# Designing an antibody Fv against a DUF2173 family protein

Target, a DUF2173 family protein from a hydrothermal vent metagenome: MSVYSAIARLPGVLAAGEYSYRGDRYSYDGDMTDEMAKMASIMCRSTSLTVHMQVNMMKSLGTDCGCSPSRGWVVNGADYTVCVIGNNFCFLNNGESSLNQVMSMLLEHVDDKNDEKI

Starting Fv, with VH and VL each numbered sequentially: VH: EVQLQQSGAELVKAGASVKLSCPASGLTSTDLYMHWVKQRPEQGLEWIGRIRPSKGETKFDPKFQGKATITADTSSNTAYLQLSSLTSEDTAVYYCARLSELAFRYWGQGTTLTVSS VL: DIQMTQSSSSFSVSLGDRVTITCKATEDIYGVLAWYQQKPGSAPRLLISGAKNLETGVPSRFSGSGSGKDYTLSITSLQTEDVATYYCQQALDKTLTFGGGTKLEIK

The two are predicted to dock like this:
Amino acid sequence: MSVYSAIARLPGVLAAGEYSYRGDRYSYDGDMTDEMAKMASIMCRSTSLTVHMQVNMMKSLGTDCGCSPSRGWVVNGADYTVCVIGNNFCFLNNGESSLNQVMSMLLEHVDDKNDEKI
Amino acid sequence: EVQLQQSGAELVKAGASVKLSCPASGLTSTDLYMHWVKQRPEQGLEWIGRIRPSKGETKFDPKFQGKATITADTSSNTAYLQLSSLTSEDTAVYYCARLSELAFRYWGQGTTLTVSS
Amino acid sequence: DIQMTQSSSSFSVSLGDRVTITCKATEDIYGVLAWYQQKPGSAPRLLISGAKNLETGVPSRFSGSGSGKDYTLSITSLQTEDVATYYCQQALDKTLTFGGGTKLEIK
């Protein structure tokens, strides 16, 4: 069972998935249509590439914050949170979910070698 | 400090309905979910379901579908558990509790319900 | 639904003993497990969250471990106040479930 399938079962997790590093495939579980999952995969991958580029630009300017390479990002909205680690994305309900648990599971199970392709 | 002060013991005839209350105080967040847990005499704990008070959104263990109804009043920070068509199997202590970081950190003292024939 | 089994319903123990209580899930729960202590006439009290994280105010003689389907609660140097019933609970699934409980009794 993939880690995103386990995360999708957690209280407050609406959906979770994985996009391919080439951007041509995705898979998911939870409350999403195929069209929503496709869009989420594209948007999350695009954001991850931007974050990776920004972190590398900071390193190139001599600002070594220990942020490179990036491992992921979080957007905390009013009602929902989007969490991406590596190539795995999750949509959480703020009132019920545990971002700490989701992050812990992702950081433990996502292969760090795959961060090289972002 | 968070306190959950449940209503007092109830003695109710089989076939009737009962509504138990769980007023909450000391909350630092206004929209924490409220859960209900059943414990029959000399038995273990059973999760019944929960409610999101601000939206009225509920989820139940399938075995309590049709038996239990959970509601909330946000103005008084009170959650309610209603049990219908009572039988002797409904005789139990009922706890309200709050789930935080996937564990029940705050519990009410429990309300004893006795169903008489 | 994920079912939680505590194979021993009770243990006879002596003060100062090391006690180990086990809990088994029907499937991998990824450490999303809590342990509670309950004394007669009282509500349960959270001891351990995330399988191994000790709650504030819980004595350090309590510890949790395990992974996958198999989890344990350990008590080193049992005290009189530790005589209680102990429950595990999973929260990997949106439908939460408890183990059947393990009661500690003094010999």

All structures and binding outcomes here are computed, and none has been checked by experiment.

## Step 1

Problem: How does VH R50E affect predicted recognition of the target?

Solution: Predicted recognition looks essentially the same, and the starting design stays. VH Arg50, in CDR-H2, forms a salt bridge with target Glu96. With the charge reversed, the Fv adopts a different pose in which VH Glu50 pairs with target Arg9, so similar outcomes conceal different interfaces.

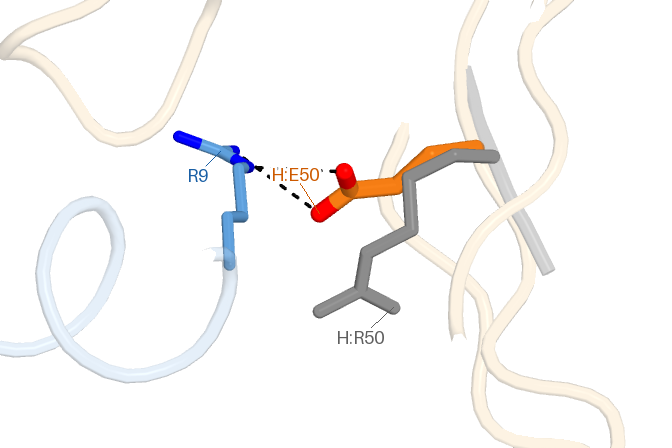
VH R50E near target Arg9, with the old binder laid onto the new pose (old side chain gray, new orange, target residues blue). Here and below, any dashes link polar atoms that lie close in one sampled model; the text goes by what most predictions agree on, which may be fewer bonds.

## Step 2

Problem: Is VH R50K/L102M with VL E27Q predicted to bind more poorly than the starting design?

Solution: Yes, far more poorly, and it is dropped. The original VH Arg50 and VL Glu27 form salt bridges with target Glu96 and Arg9, while VH Leu102 packs against target Pro11, Ser98 and Gln101. The variant has no reliable pose, so the loss cannot be traced to any one substitution.

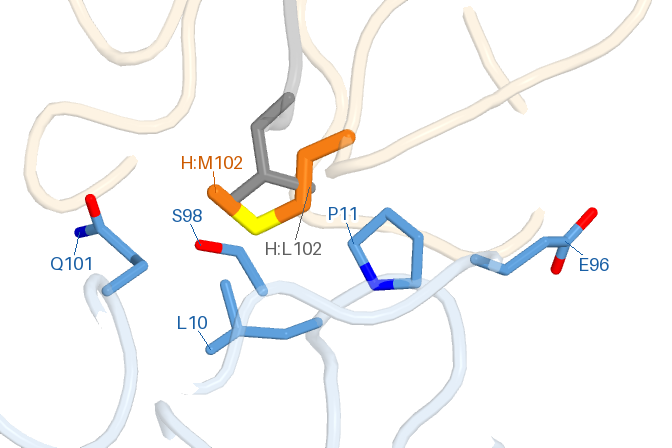
VH L102M with target Pro11, Ser98 and Gln101.

## Step 3

Problem: How should VH T30S with VL A91L/L92F rank against the starting design in predicted binding?

Solution: Above it, and all three substitutions are kept. In CDR-L3, VL Phe92 retains leucine's packing and backbone hydrogen bond with target Leu10, and also reaches target Met1, Ala6 and Arg9. The broader ring plausibly helps, though it is not tested alone. Before and after, VH position 30 makes no lasting contact and VL position 91 only grazes the target.

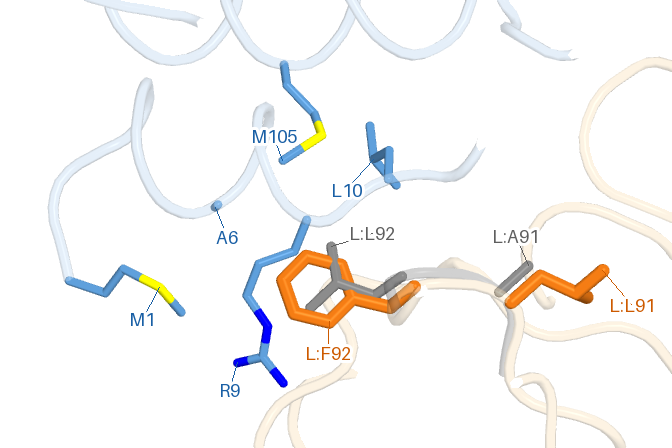
VL A91L/L92F with target Met1, Ala6, Arg9 and Leu10.

## Step 4

Problem: Does VH S29Y gain or lose predicted affinity compared with the best design so far?

Solution: It gains predicted affinity and is carried forward. VH Ser29, in CDR-H1, has no stable contact, whereas tyrosine lies against the target loop at Asn94 and Gly95. Glycine leaves its backbone exposed, which probably suits a flat ring. VH Arg98 also gains a hydrogen bond to that glycine's backbone, and VH Leu99 packs against target Glu96.

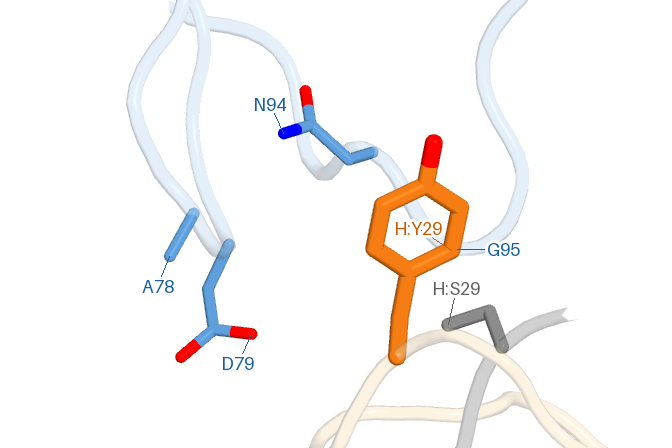
VH S29Y with target Asp79, Asn94 and Gly95.

## Step 5

Problem: What does VH L99I with VL Y30G/V32P do to predicted recognition?

Solution: Predicted recognition suffers, and the variant is discarded. VH Ile99 still packs against target Pro11 and Glu96, and VL Pro32 keeps valine's contact with target Leu10. VL Gly30 gives up only a faint touch on target Gln101, while VH Leu32 loses target Gly95. These small differences explain little; glycine and proline may disturb the shape of CDR-L1.

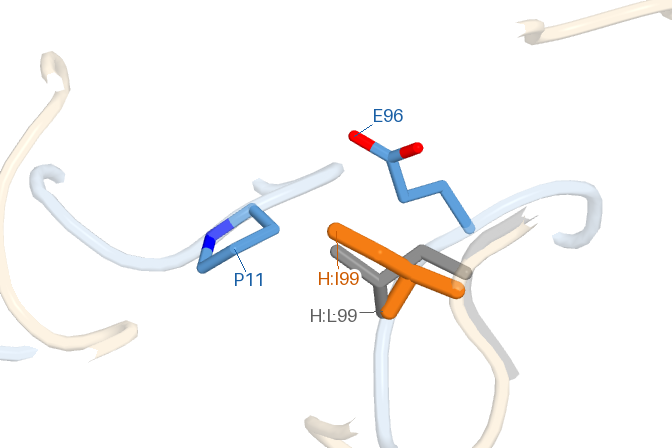
VH L99I with target Pro11 and Glu96.

## Step 6

Problem: Is VH L99A a poorer predicted binder than the best design so far?

Solution: Yes, a far poorer one, so leucine stays. VH Leu99, in CDR-H3, touches both target Pro11 and Glu96, linking two loops distant in sequence. With alanine, no dependable pose emerges. A methyl group is probably too short to fill that space.

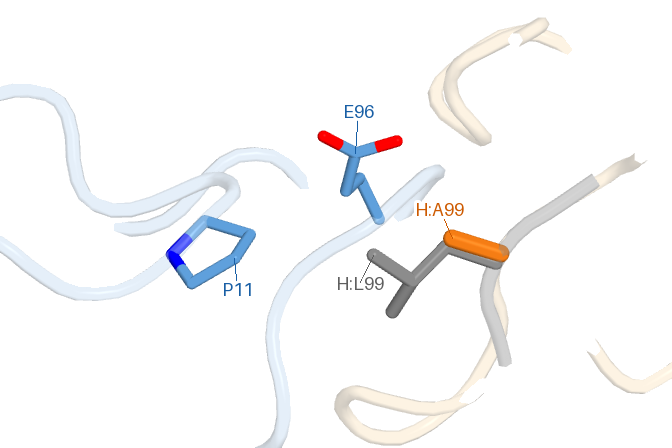
VH L99A laid onto the earlier design's pose, with target Pro11 and Glu96.

## Step 7

Problem: Where should VH Y33L/R52S/R98N rank against the best design so far in predicted binding?

Solution: Below it, and none of these is kept. VH Leu33 preserves tyrosine's packing on target Glu96 but not on Asn93. VH Ser52 and Asn98 lose the arginines' hydrogen bonds to target Tyr80 and the Gly95 backbone, respectively. Together, the shorter side chains seem to loosen the hold on this region, despite a restored salt bridge between VH Arg50 and target Glu96.

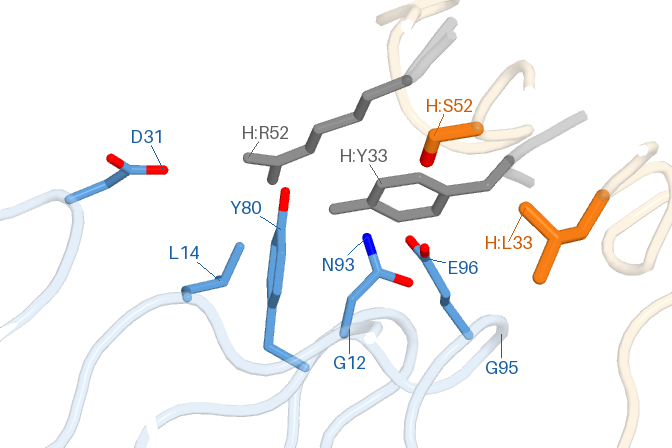
VH Y33L/R52S with target Tyr80, Asn93, Gly95 and Glu96.

## Step 8

Problem: Explain whether VH D31K/R98K with VL F92Y gains or loses predicted affinity against the best design so far.

Solution: It loses a great deal of predicted affinity and is rejected. Neither lysine finds a lasting contact, removing the hydrogen bonds from VH Asp31 to target Asn93 and from VH Arg98 to the target Gly95 backbone. VL Tyr92 keeps the ring's packing and adds a hydrogen bond to the target Ala6 backbone. The contacts point toward VH, without isolating a cause.

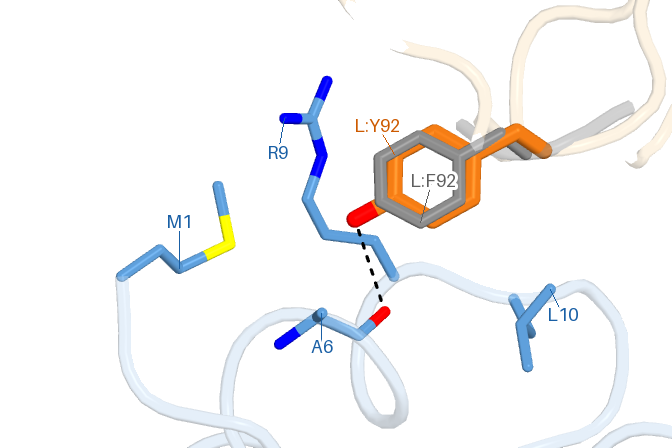
VL F92Y with target Ala6, Arg9 and Leu10.

## Step 9

Problem: What effect does VL L91S have on predicted recognition?

Solution: Predicted recognition improves, and serine is adopted. Both side chains merely brush target Leu10 and Pro11, so direct contacts do not explain the gain. Nearby, VL Lys94 recovers a hydrogen bond to the target Leu10 backbone, though it loses packing on target Arg9. The small, polar serine may let CDR-L3 settle more favorably.

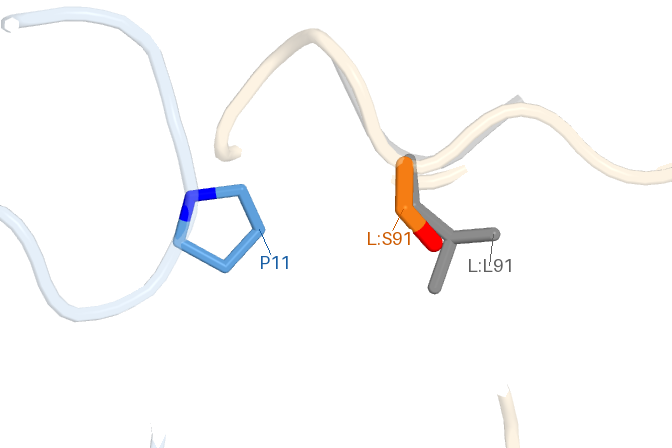
VL L91S with target Pro11.

## Step 10

Problem: Is VH L99Y expected to bind more poorly than the best design so far?

Solution: Yes, far more poorly, and leucine again stays. VH Tyr99 keeps the contact with target Pro11 but loses Glu96, and VH Tyr29 and Leu32 lose their packing on target Gly95. New salt bridges from VH Arg50 and Arg52 do not compensate. Since alanine also fares badly, this site seems to require a close fit in size and shape.

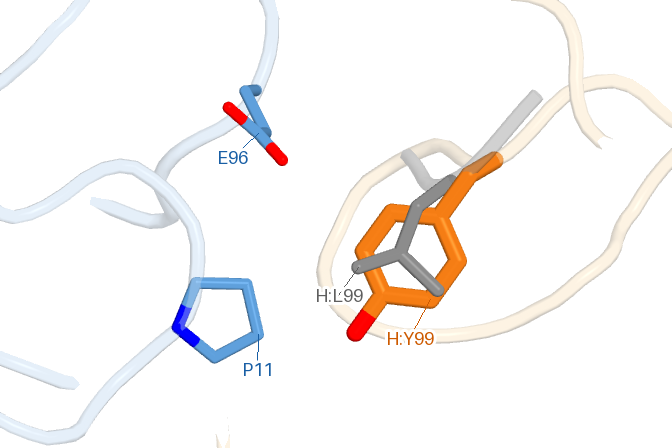
VH L99Y with target Pro11 and Glu96.

## Step 11

Problem: How should VH D31N/R52E/S54K rank against the best design so far in predicted binding?

Solution: Above it, and all three are carried forward. In CDR-H2, VH Lys54 forms a salt bridge with target Asp79, where serine had no stable partner. VH Glu52 trades arginine's hydrogen bond to target Tyr80 for one to Asn93, while VH Lys55 takes over Tyr80. VH Asn31, like aspartate, only skims the target. The rearranged polar network probably helps, but individual shares are unknown.

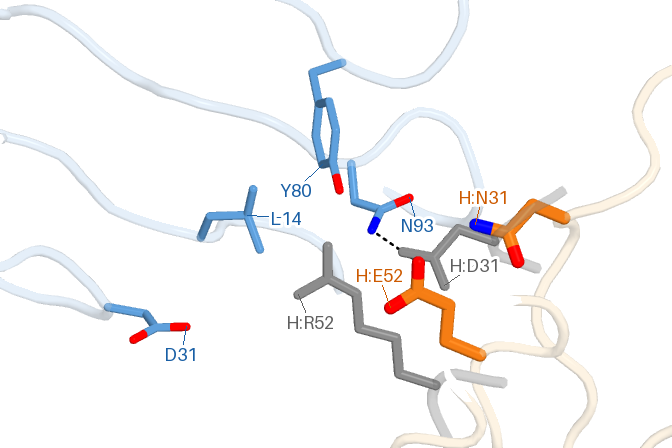
VH D31N/R52E with target Tyr80 and Asn93.

## Step 12

Problem: Does VL Y30S gain or lose predicted affinity compared with the best design so far?

Solution: Neither; predicted affinity is roughly conserved, and tyrosine is retained. VL Tyr30 packs against target Ala6 and Met105, both in helices, while serine only grazes target Gln101. CDR-L3 also loses hydrogen bonds to the target backbone. The contacts do not explain this tolerance, but the ring appears dispensable.

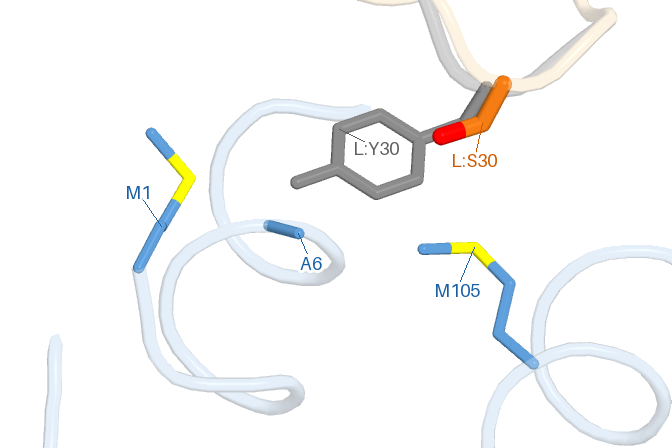
VL Y30S with target Met1, Ala6 and Met105.

## Step 13

Problem: How does VL D93M change predicted recognition of the target?

Solution: Predicted recognition suffers severely, so aspartate stays. VL Asp93 forms a salt bridge with target Arg9, which uncharged methionine cannot replace. VL Met93 finds no lasting contact and the Fv takes a different pose, suggesting that this charge pair helps to orient the binder.

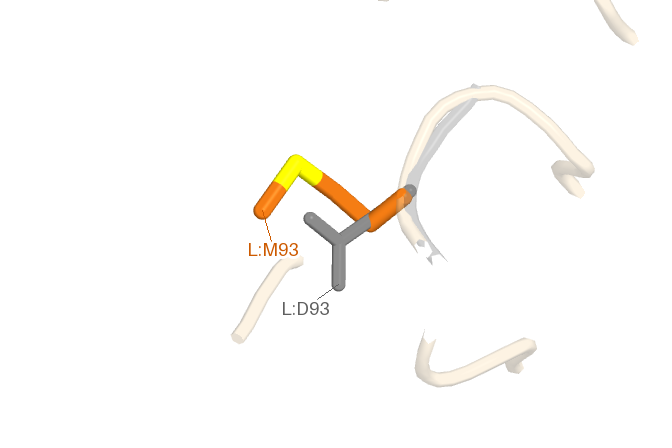
VL D93M, with the old binder laid onto the new pose and no target residue close enough to draw.

## Step 14

Problem: Is VH E52Q/E101D/L102G a poorer predicted binder than the best design so far?

Solution: Yes, and it is set aside. VH Gln52 loses the hydrogen bond to target Asn93. The shorter VH Asp101 still hydrogen-bonds to target Ser98 but no longer packs against it. VH Gly102 gives up leucine's packing on target Pro11, Ser98 and Gln101, and VH Tyr29 loses contacts too. Thinner CDR-H3 packing is one likely contributor.

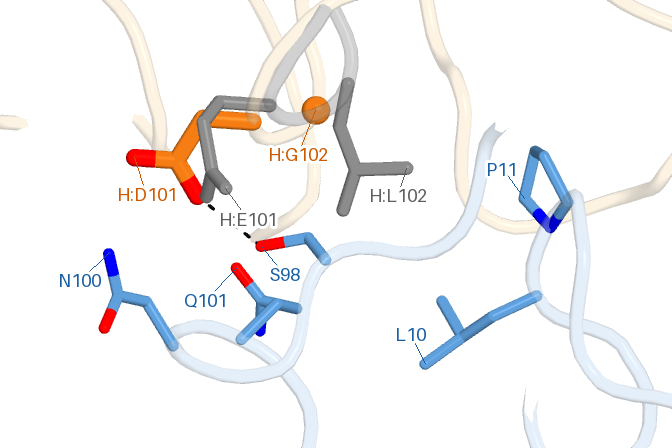
VH E101D/L102G with target Pro11, Ser98 and Gln101.

## Step 15

Problem: Where should VH L102V with VL F92G/D93G rank against the best design so far in predicted binding?

Solution: Far below it, and the variant is dropped. VH Val102 reaches target Gln101 but no longer Pro11 or Ser98. The VL glycines remove the ring's packing on target Ala6 and Arg9, the backbone hydrogen bond to target Leu10 and the Arg9 salt bridge. That last loss echoes step 13, although any of these changes may contribute.

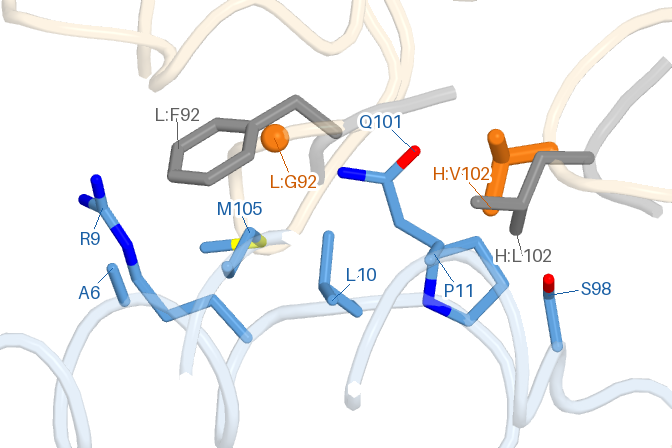
VL F92G and VH L102V with target Ala6, Arg9, Leu10, Pro11 and Gln101.

## Step 16

Problem: Explain whether VH N31T/Y33S/K55Y gains or loses predicted affinity against the best design so far.

Solution: It loses predicted affinity and is not kept. VH Tyr33 packs across target Asn93, Gly95 and Glu96 and hydrogen-bonds to Asn93 and the Gly95 backbone; serine offers only a hydrogen bond to target Glu96. VH Tyr55 loses lysine's bond to target Tyr80. VH Thr31 gains contacts with target Asp79 and Asn93, apparently too little to compensate.

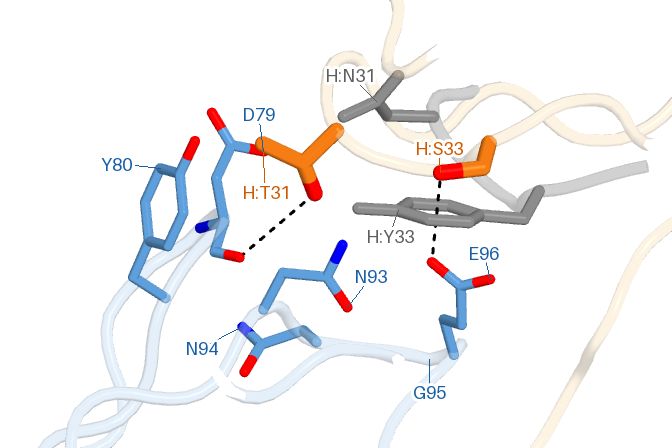
VH N31T/Y33S with target Asp79, Asn93, Gly95 and Glu96.

## Step 17

Problem: What does VH Y33L/L99I/L102V do to predicted recognition?

Solution: Predicted recognition suffers badly, and the variant is rejected. VH Leu33 holds on to target Gly95 and Glu96 but loses Asn93. VH Ile99 and Val102 both lose target Pro11, and valine also loses target Ser98. All three replacements are hydrophobic, which suggests that reach and shape matter here beyond hydrophobicity alone.

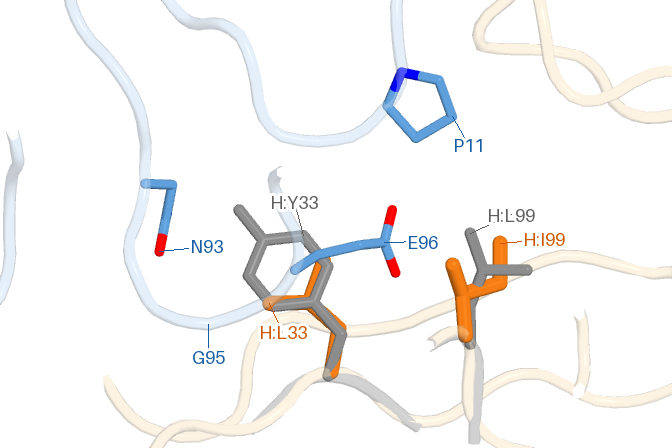
VH Y33L/L99I with target Pro11, Asn93, Gly95 and Glu96.

## What the predictions favor

The best design overall comes from step 11 and carries VH S29Y/T30S/D31N/R52E/S54K and VL A91S/L92F. It has a confidently modelled interface and is predicted to bind far better than the starting design.

Final design: VH: EVQLQQSGAELVKAGASVKLSCPASGLTYSNLYMHWVKQRPEQGLEWIGRIEPKKGETKFDPKFQGKATITADTSSNTAYLQLSSLTSEDTAVYYCARLSELAFRYWGQGTTLTVSS VL: DIQMTQSSSSFSVSLGDRVTITCKATEDIYGVLAWYQQKPGSAPRLLISGAKNLETGVPSRFSGSGSGKDYTLSITSLQTEDVATYYCQQSFDKTLTFGGGTKLEIK

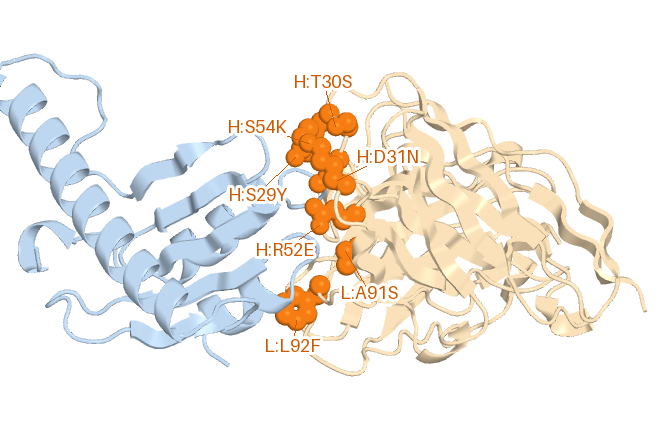
The final complex, with the target pale blue, the binder pale orange and side chains that differ from the start as orange spheres.

Around target Arg9 and Leu10, the predictions favor an acid at VL 93, a ring at VL 92 and serine over leucine at VL 91. VL Glu27 also pairs with target Arg9, and VL Lys94 hydrogen-bonds to the neighboring target backbone. The ring at VL 30 appears optional.

Along the target loop from Asn93 to Glu96, they favor tyrosines at VH 29 and 33, with VH Glu52, Lys54 and Lys55 as polar partners for target Asn93, Asp79 and Tyr80. Over target Pro11, they favor leucines at VH 99 and 102, beside VH Glu101 on target Ser98. Support for VH 33, 52, 54, 55, 101 and 102 comes only from combined substitutions.

The clearest changes to avoid, by these predictions, are losing the charge at VL 93 and putting either a much smaller residue or a bulky ring at VH 99.